Substitutions in a minibinder against a Dyadobacter HPt domain protein

A phenylalanine on a helix, with serines close on either side, marked the site studied on the target, an HPt domain-containing protein from Dyadobacter. All structures and binding outcomes described here came from computational prediction, not from measurement.

Target sequence: MYPAMNNSHDETSLIDFAYLQEITGGDAELKSELISMFESETVIQLDSIRTNCKAGDLDMLKQSIHKYRSSLFSVGLLNTAAKYKEIESALKRNETVPDLAIQLADLELESNAGLEILKSDQ

Starting binder, 68 residues: QEAEELKELIAKILKEAKQSADASPDFQVMLDSVEKKAKKATSLEEFKALYEQLEAVIEPMVYFYLSQ

Predicted complex (target, then binder):
Amino acid sequence: MYPAMNNSHDETSLIDFAYLQEITGGDAELKSELISMFESETVIQLDSIRTNCKAGDLDMLKQSIHKYRSSLFSVGLLNTAAKYKEIESALKRNETVPDLAIQLADLELESNAGLEILKSDQ
Amino acid sequence: QEAEELKELIAKILKEAKQSADASPDFQVMLDSVEKKAKKATSLEEFKALYEQLEAVIEPMVYFYLSQ
């Protein structure tokens, strides 16, 4: 398990490029495909997370967070994925997440920042 | 000879990994990429690189998803 990391939007620390290099084997085509899949999932799942958080639909929120964690992990946004995992775990335990909407909004910004870095690194 | 043994090991790991990862499209894309390259590879160096890639894909993904 990766340790908890800072909550900054520092673009140089958001993506574990060594991990991404390892899982793609240096294959630019595979990397591009994973980034494309991540862009699509970012549109879908961040909208779902926002909507279900506002609606109080915690079951659908957990499902969307779970799917999005996989996508974040697959492009090397490992710390962002871990932060979503902590929220998902608390929801699974029926615990109240302090400032849930604020935490999810911050993670949405972090996720979009990571996507822009990935797109520009191509 | 060593190349063939490593190729067979990679094929076995891929088979097992695909059984455990059927529901994850990004995981399937990664495994399919390794599988496609393994069919084209002929040298020990190529198979060693593919094995390292395969380990990198499987180890942390299994750790994250199975530990939930």

That phenylalanine, target Phe73, lay against helix 3 of the binder, which also reached target residues Glu22 to Gly25. Binder helix 2 ran from target Ser70 and Ser74 past Met37, Leu34 and Leu30 to Asp27. Each variant was made from the current lead, the best design up to that point, and compared with it.

Variant 1. V29L and M30E altered helix 2, where Val29 touched target Glu33 and Met37, and Met30 touched target Ile23, Leu34 and Ser74. The calculation strongly disfavored the pair. No reliable pose emerged. A carboxylate among nonpolar side chains was a plausible cost, although the two substitutions were not separated.

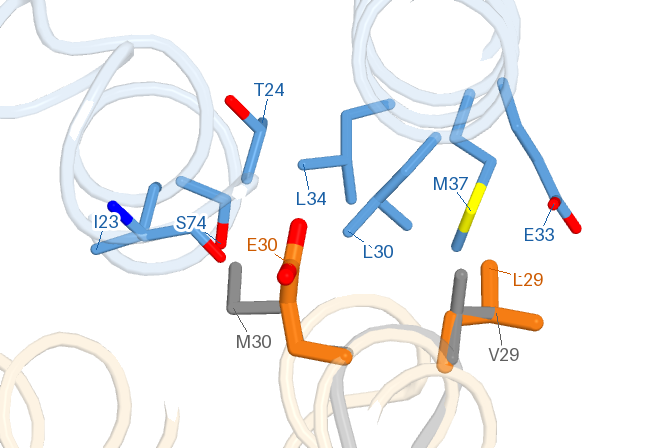
M30E and V29L laid onto the earlier pose, with old side chains gray, new ones orange and target residues, including Ile23, Leu34 and Met37, blue. Throughout, dashed lines are the polar contacts of just the one model drawn; only those that persist from model to model count as bonds in the text.

Variant 2. D26L replaced an aspartate hydrogen-bonded to target Ser70 and Ser74, and A56E an alanine resting on target Glu22 and Ile23. This variant was inferior by the score. Its placement was uncertain, but leucine cannot make those hydrogen bonds, and the new glutamate may have repelled target Glu22.

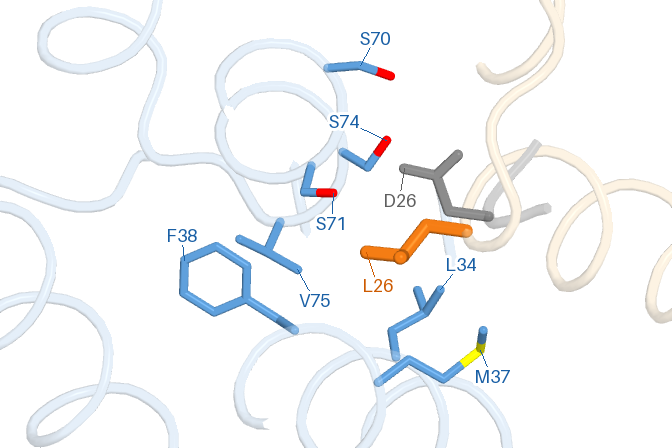
D26L near target Met37, Ser70 and Ser74.

Variant 3. M30Y, Q53Y and Q68L came together. Met30 lay against target Ile23 and Leu34, Gln53 hydrogen-bonded to the target Ile23 backbone, and Gln68 grazed target His66. By the score, the result was far inferior. It could not be placed with confidence, so crowding by the tyrosines remained a conjecture.

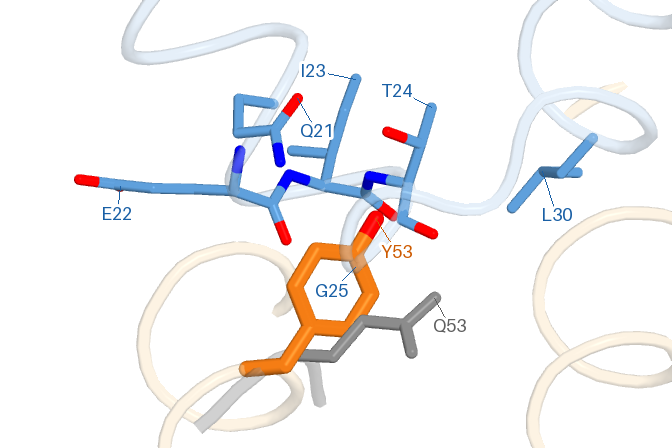
Q53Y laid onto the earlier pose beside target Ile23, Thr24 and Gly25.

Variant 4. A56L enlarged the alanine facing target Glu22 and Ile23, while Y65L removed a hydroxyl bonded to target Ser70. The calculation disfavored the combination. Without a dependable pose, neither the added bulk nor the missing bond could be singled out.

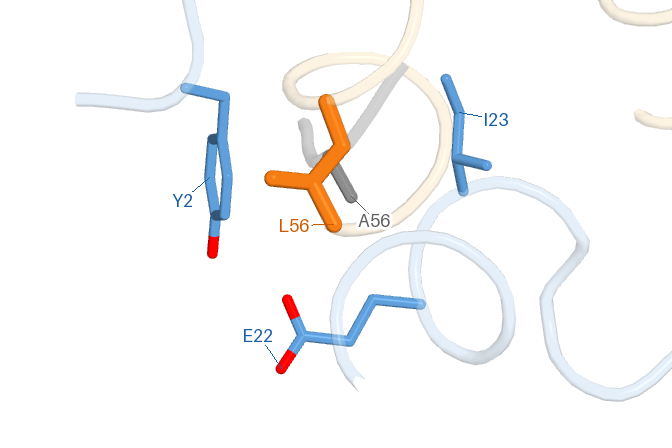
A56L beside target Glu22 and Ile23.

Variant 5. M30I changed the methionine on target Ile23 and Leu34, K37T removed a salt bridge to target Asp27, and Y63H replaced a tyrosine with no steady partner. The variant proved far inferior by the score. Its binding mode was unresolved; the lost charge pair and the shorter reach of isoleucine were both possible causes.

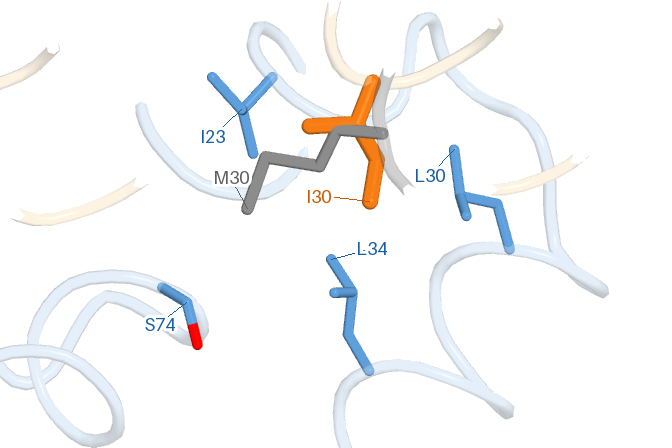
M30I among target Ile23, Leu30, Leu34 and Ser74.

Variant 6. Q53T, Y63N and Y65H altered helix 3, where Gln53 bonded to the target Ile23 backbone, Tyr63 had no lasting contact, and Tyr65 bonded to target Ser70. The set was heavily disfavored by the calculation, and the starting design remained the current lead. No trustworthy pose resulted, though shorter side chains might have missed both hydrogen bonds.

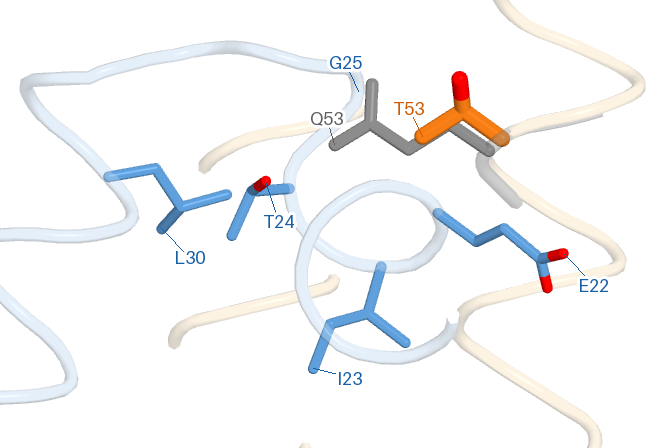
Q53T laid onto the earlier pose near target Ile23, Thr24 and Gly25.

Variant 7. S20N in helix 1 and Y63E in helix 3 replaced two residues that lacked steady target contacts. Far superior by the score, this variant became the current lead. Glu63 formed a salt bridge with target Lys85, and binder Phe64 gained contact with target Ser70. Because Asn20 still had no steady partner, the charge pair was the likelier explanation, though it was not tested alone.

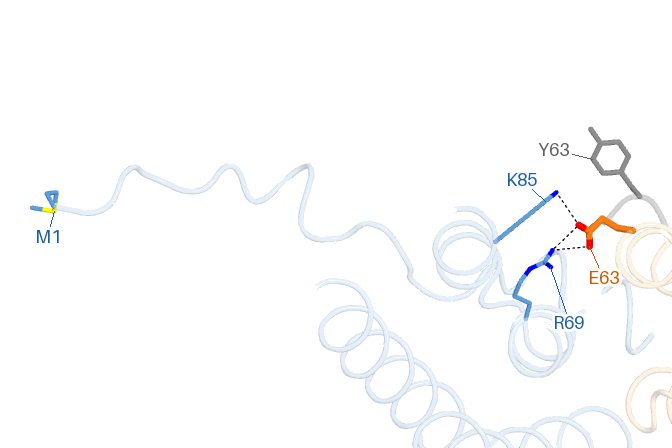
Y63E near target Arg69 and Lys85.

Variant 8. D26F alone replaced the helix 2 aspartate, which in the current lead hydrogen-bonded to target Ser74. The calculation favored the substitution, and it was carried forward. Phe26 nestled against target Met37, Phe38, Glu41, Ser71 and Ser74, while binder Met30 lost contact with Ser74. The ring probably filled a partly nonpolar hollow between target helices, outweighing the lost bond.

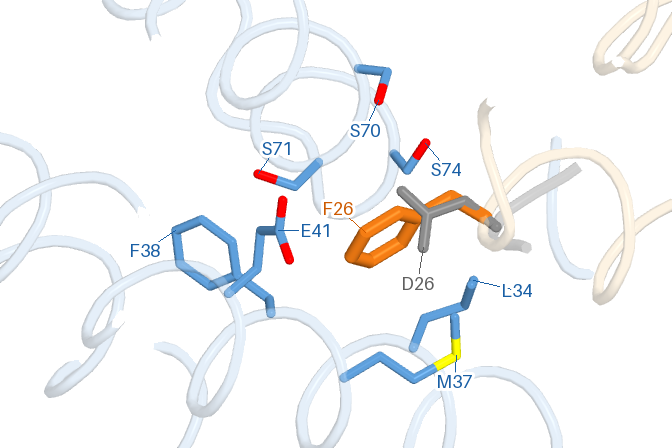
D26F among target Met37, Phe38, Glu41, Ser71 and Ser74.

Variant 9. F26L, F27V and A56L changed the ring in that hollow, a neighboring ring on target Phe73, and the alanine on target Glu22 and Ile23. The outcome was inferior by the score. Leu26 gained target Leu34 but lost Glu41, Val27 only brushed target Ser70 and Ser74, and Leu56 kept the alanine's partners. Binder Val57 also left target Ile23. Reduced aromatic packing may have contributed.

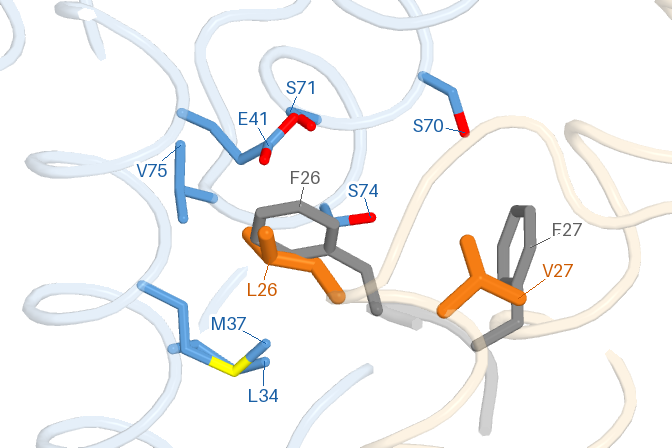
F26L and F27V near target Leu34, Met37, Ser70 and Ser74.

Variant 10. K37R replaced the lysine paired with target Asp27, and F64S a ring spread across target His66, Arg69, Ser70 and Phe73. The pair was disfavored by the calculation. Arg37 made only glancing contacts and no salt bridge, while Ser64 offered just a hydrogen bond to target His66. Either loss could have been responsible.

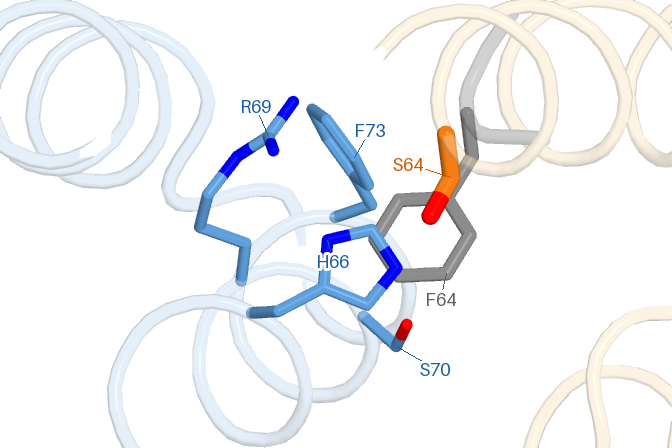
F64S facing target His66, Arg69, Ser70 and Phe73.

Variant 11. F26R, S33K and P60L replaced the ring in the hollow, a serine on target Leu30 and a proline on target Phe73. This design was far inferior by the score. Lys33 gained a salt bridge to target Glu29, and Leu60 touched target Phe73 and Ser74. Arg26 bonded to target Ser74 but lost Met37, Phe38 and Glu41, and binder Met30 and Val57 both left target Ile23. New polar contacts apparently could not replace the lost packing.

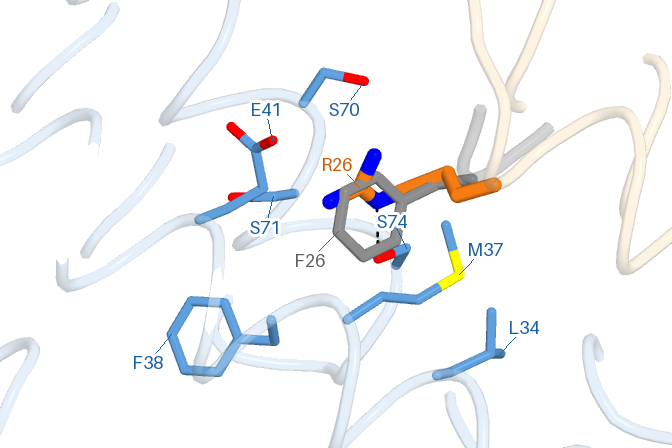
F26R near target Met37, Phe38, Ser71 and Ser74.

Variant 12. S33V, K37Y and Q53H changed the residues facing target Leu30, Asp27 and the Ile23 and Thr24 backbone, respectively. The calculation disfavored them by a wide margin. Val33 retained target Leu30, Tyr37 traded the salt bridge for a hydrogen bond, and His53 bonded to the target backbone at Ile23 and Gly25. Binder Met30 and Val57 again lost target Ile23, suggesting poorer seating.

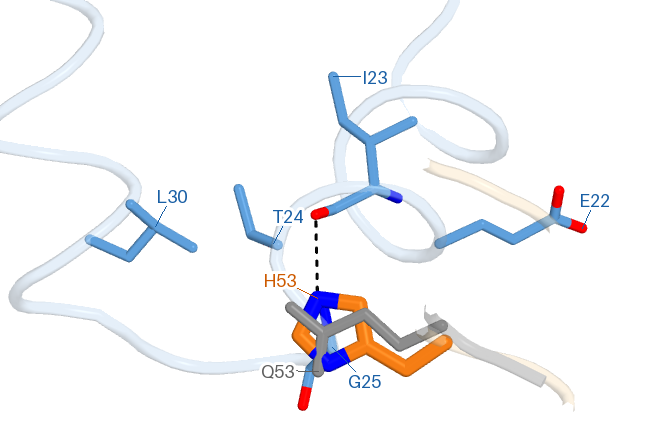
Q53H beside target Ile23, Thr24 and Gly25.

Variant 13. F26L by itself replaced the ring lying against target Met37, Phe38, Glu41, Ser71 and Ser74. Leucine was far inferior by the score. It kept most of those partners, exchanging Glu41 for Leu34, while the hydrogen bond from binder Ser24 moved from target Ser70 to Ser71. The hollow therefore seemed to need a broad, flat side chain as well as a nonpolar one. The contacts did not explain why variant 9, which included F26L, suffered less.

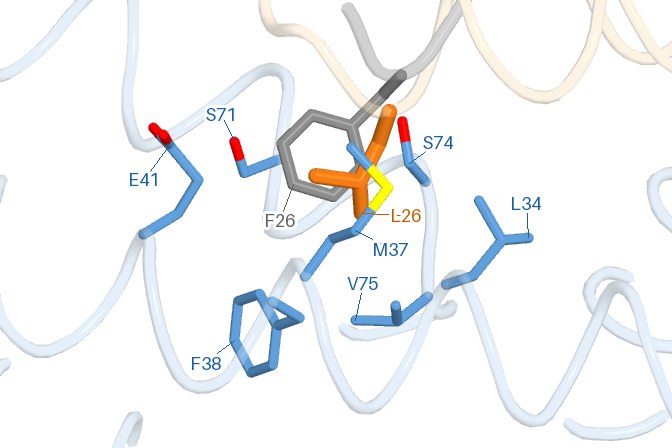
F26L among target Leu34, Met37, Phe38 and Glu41.

Variant 14. F26I and F64E replaced the rings in the hollow and beside target Phe73, and Q68L changed a terminal residue that skimmed target Lys92. The calculation strongly disfavored this variant. Ile26 kept only target Met37 and Ser71, Glu64 engaged only target His66, and Leu68 remained marginal. Smaller contact patches at both aromatic positions were the probable cause.

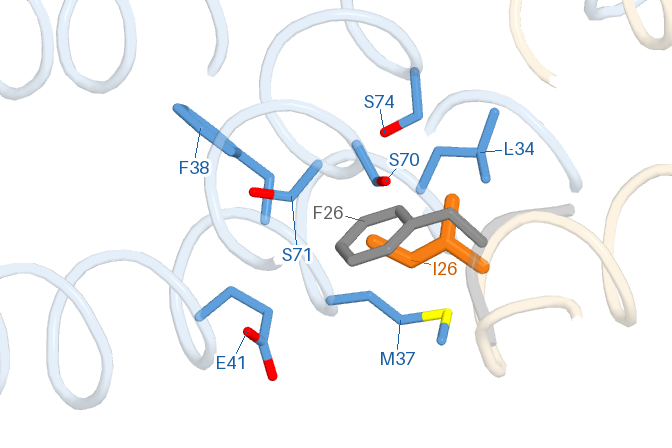
F26I near target Met37, Phe38 and Ser71.

Variant 15. E52K, V57I and P60M altered helix 3, where Glu52 had no steady partner, Val57 touched target Ile23, and Pro60 touched target Phe73. The variant was superior by the score, and all three substitutions entered the current lead. Met60 spanned target Tyr19 and Phe73, Ile57 kept target Ile23, and Lys52 lightly touched target Glu22. Binder Met30 regained target Ser74, binder Glu63 met target Phe73, and binder Ser67 hydrogen-bonded to target Arg69. Fuller nonpolar packing may have helped, as may removing a proline from the helix, but no substitution was isolated.

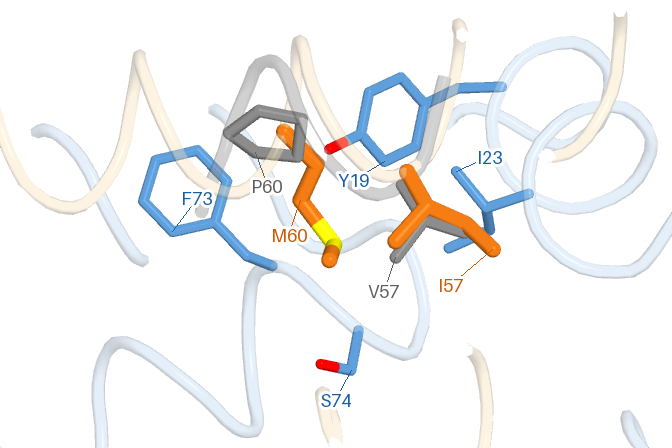
P60M and V57I beside target Tyr19, Ile23 and Phe73.

Variant 16. E45A and L66K replaced two helix 3 residues without stable target contacts. The result was about level by the score, so the current lead was retained. Ala45 had no steady partner, Lys66 grazed target Lys85, and binder Gln68 gained a hydrogen bond to target His66. Both substituted positions appeared peripheral.

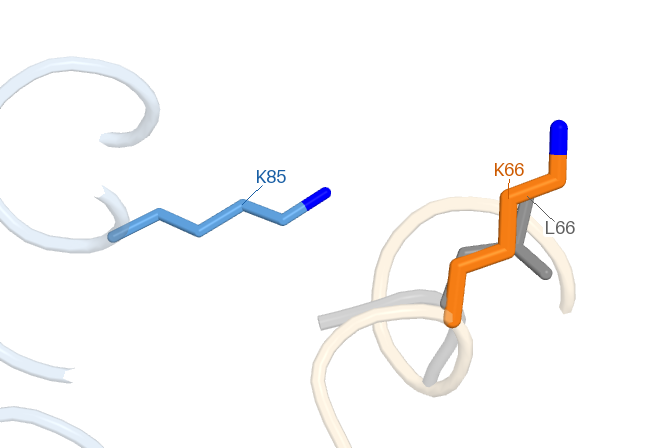
L66K near target Lys85.

Variant 17. P25I, S33M and Q53L replaced a proline in faint contact with target Met37, the serine on target Leu30, and the glutamine bonded to the target backbone at Ile23 and Thr24. The trio was sharply disfavored by the calculation. Each new side chain lay against the same partners, but Leu53 could not make the backbone bonds. Binder Met30 lost target Ile23 and Ser74, and binder Ile57 also lost Ile23. The glutamine may have held this region in register, although the other substitutions could have shared the blame.

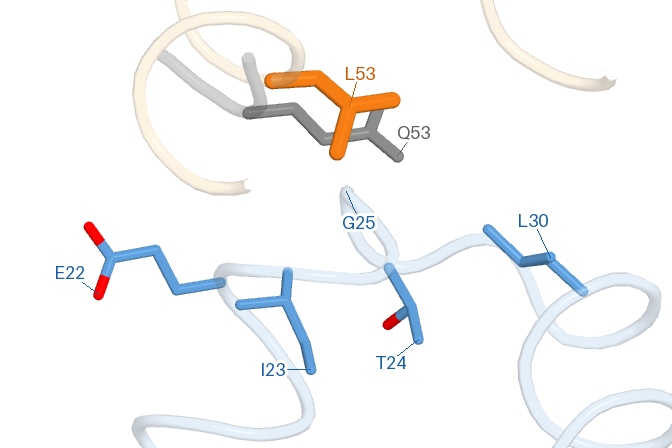
Q53L beside target Ile23, Thr24 and Gly25.

The best design overall was variant 15, carrying S20N, D26F, E52K, V57I, P60M and Y63E. It was far superior to the starting design by the score, and its interface was predicted with confidence.

Final binder: QEAEELKELIAKILKEAKQNADASPFFQVMLDSVEKKAKKATSLEEFKALYKQLEAIIEMMVEFYLSQ

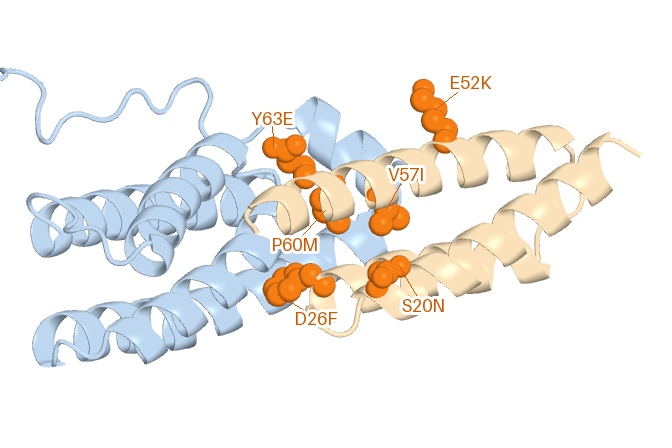
The final complex, with the target pale blue, the binder pale orange and side chains that differ from the start as orange spheres.

The predictions favored a binder with phenylalanine at position 26, against target Met37, Phe38, Glu41, Ser71 and Ser74. This was the only preference established by single substitutions; the rest were inferred from combinations. Met30, Ala56 and Ile57 of the binder supplied nonpolar cover for target Ile23, while binder Met60 and Phe64 covered target Phe73. The favored polar residues had specific partners: Gln53 with the target backbone at Ile23 and Thr24, and Lys37 with target Asp27. Glutamate at binder position 63 accompanied a large gain and initially paired with target Lys85, although its main contact in the final model was target Phe73.

The predictions argued against leucine at binder position 26 and, less directly, against isoleucine or arginine there. Every variant that replaced binder Met30, Ser33, Lys37, Gln53, Ala56 or Phe64 was disfavored, as was every one seen to lose packing around target Ile23. Added hydrophobic bulk was not enough in itself, and the favored designs extended their packing while keeping the Gln53 hydrogen bonding and the Lys37 salt bridge.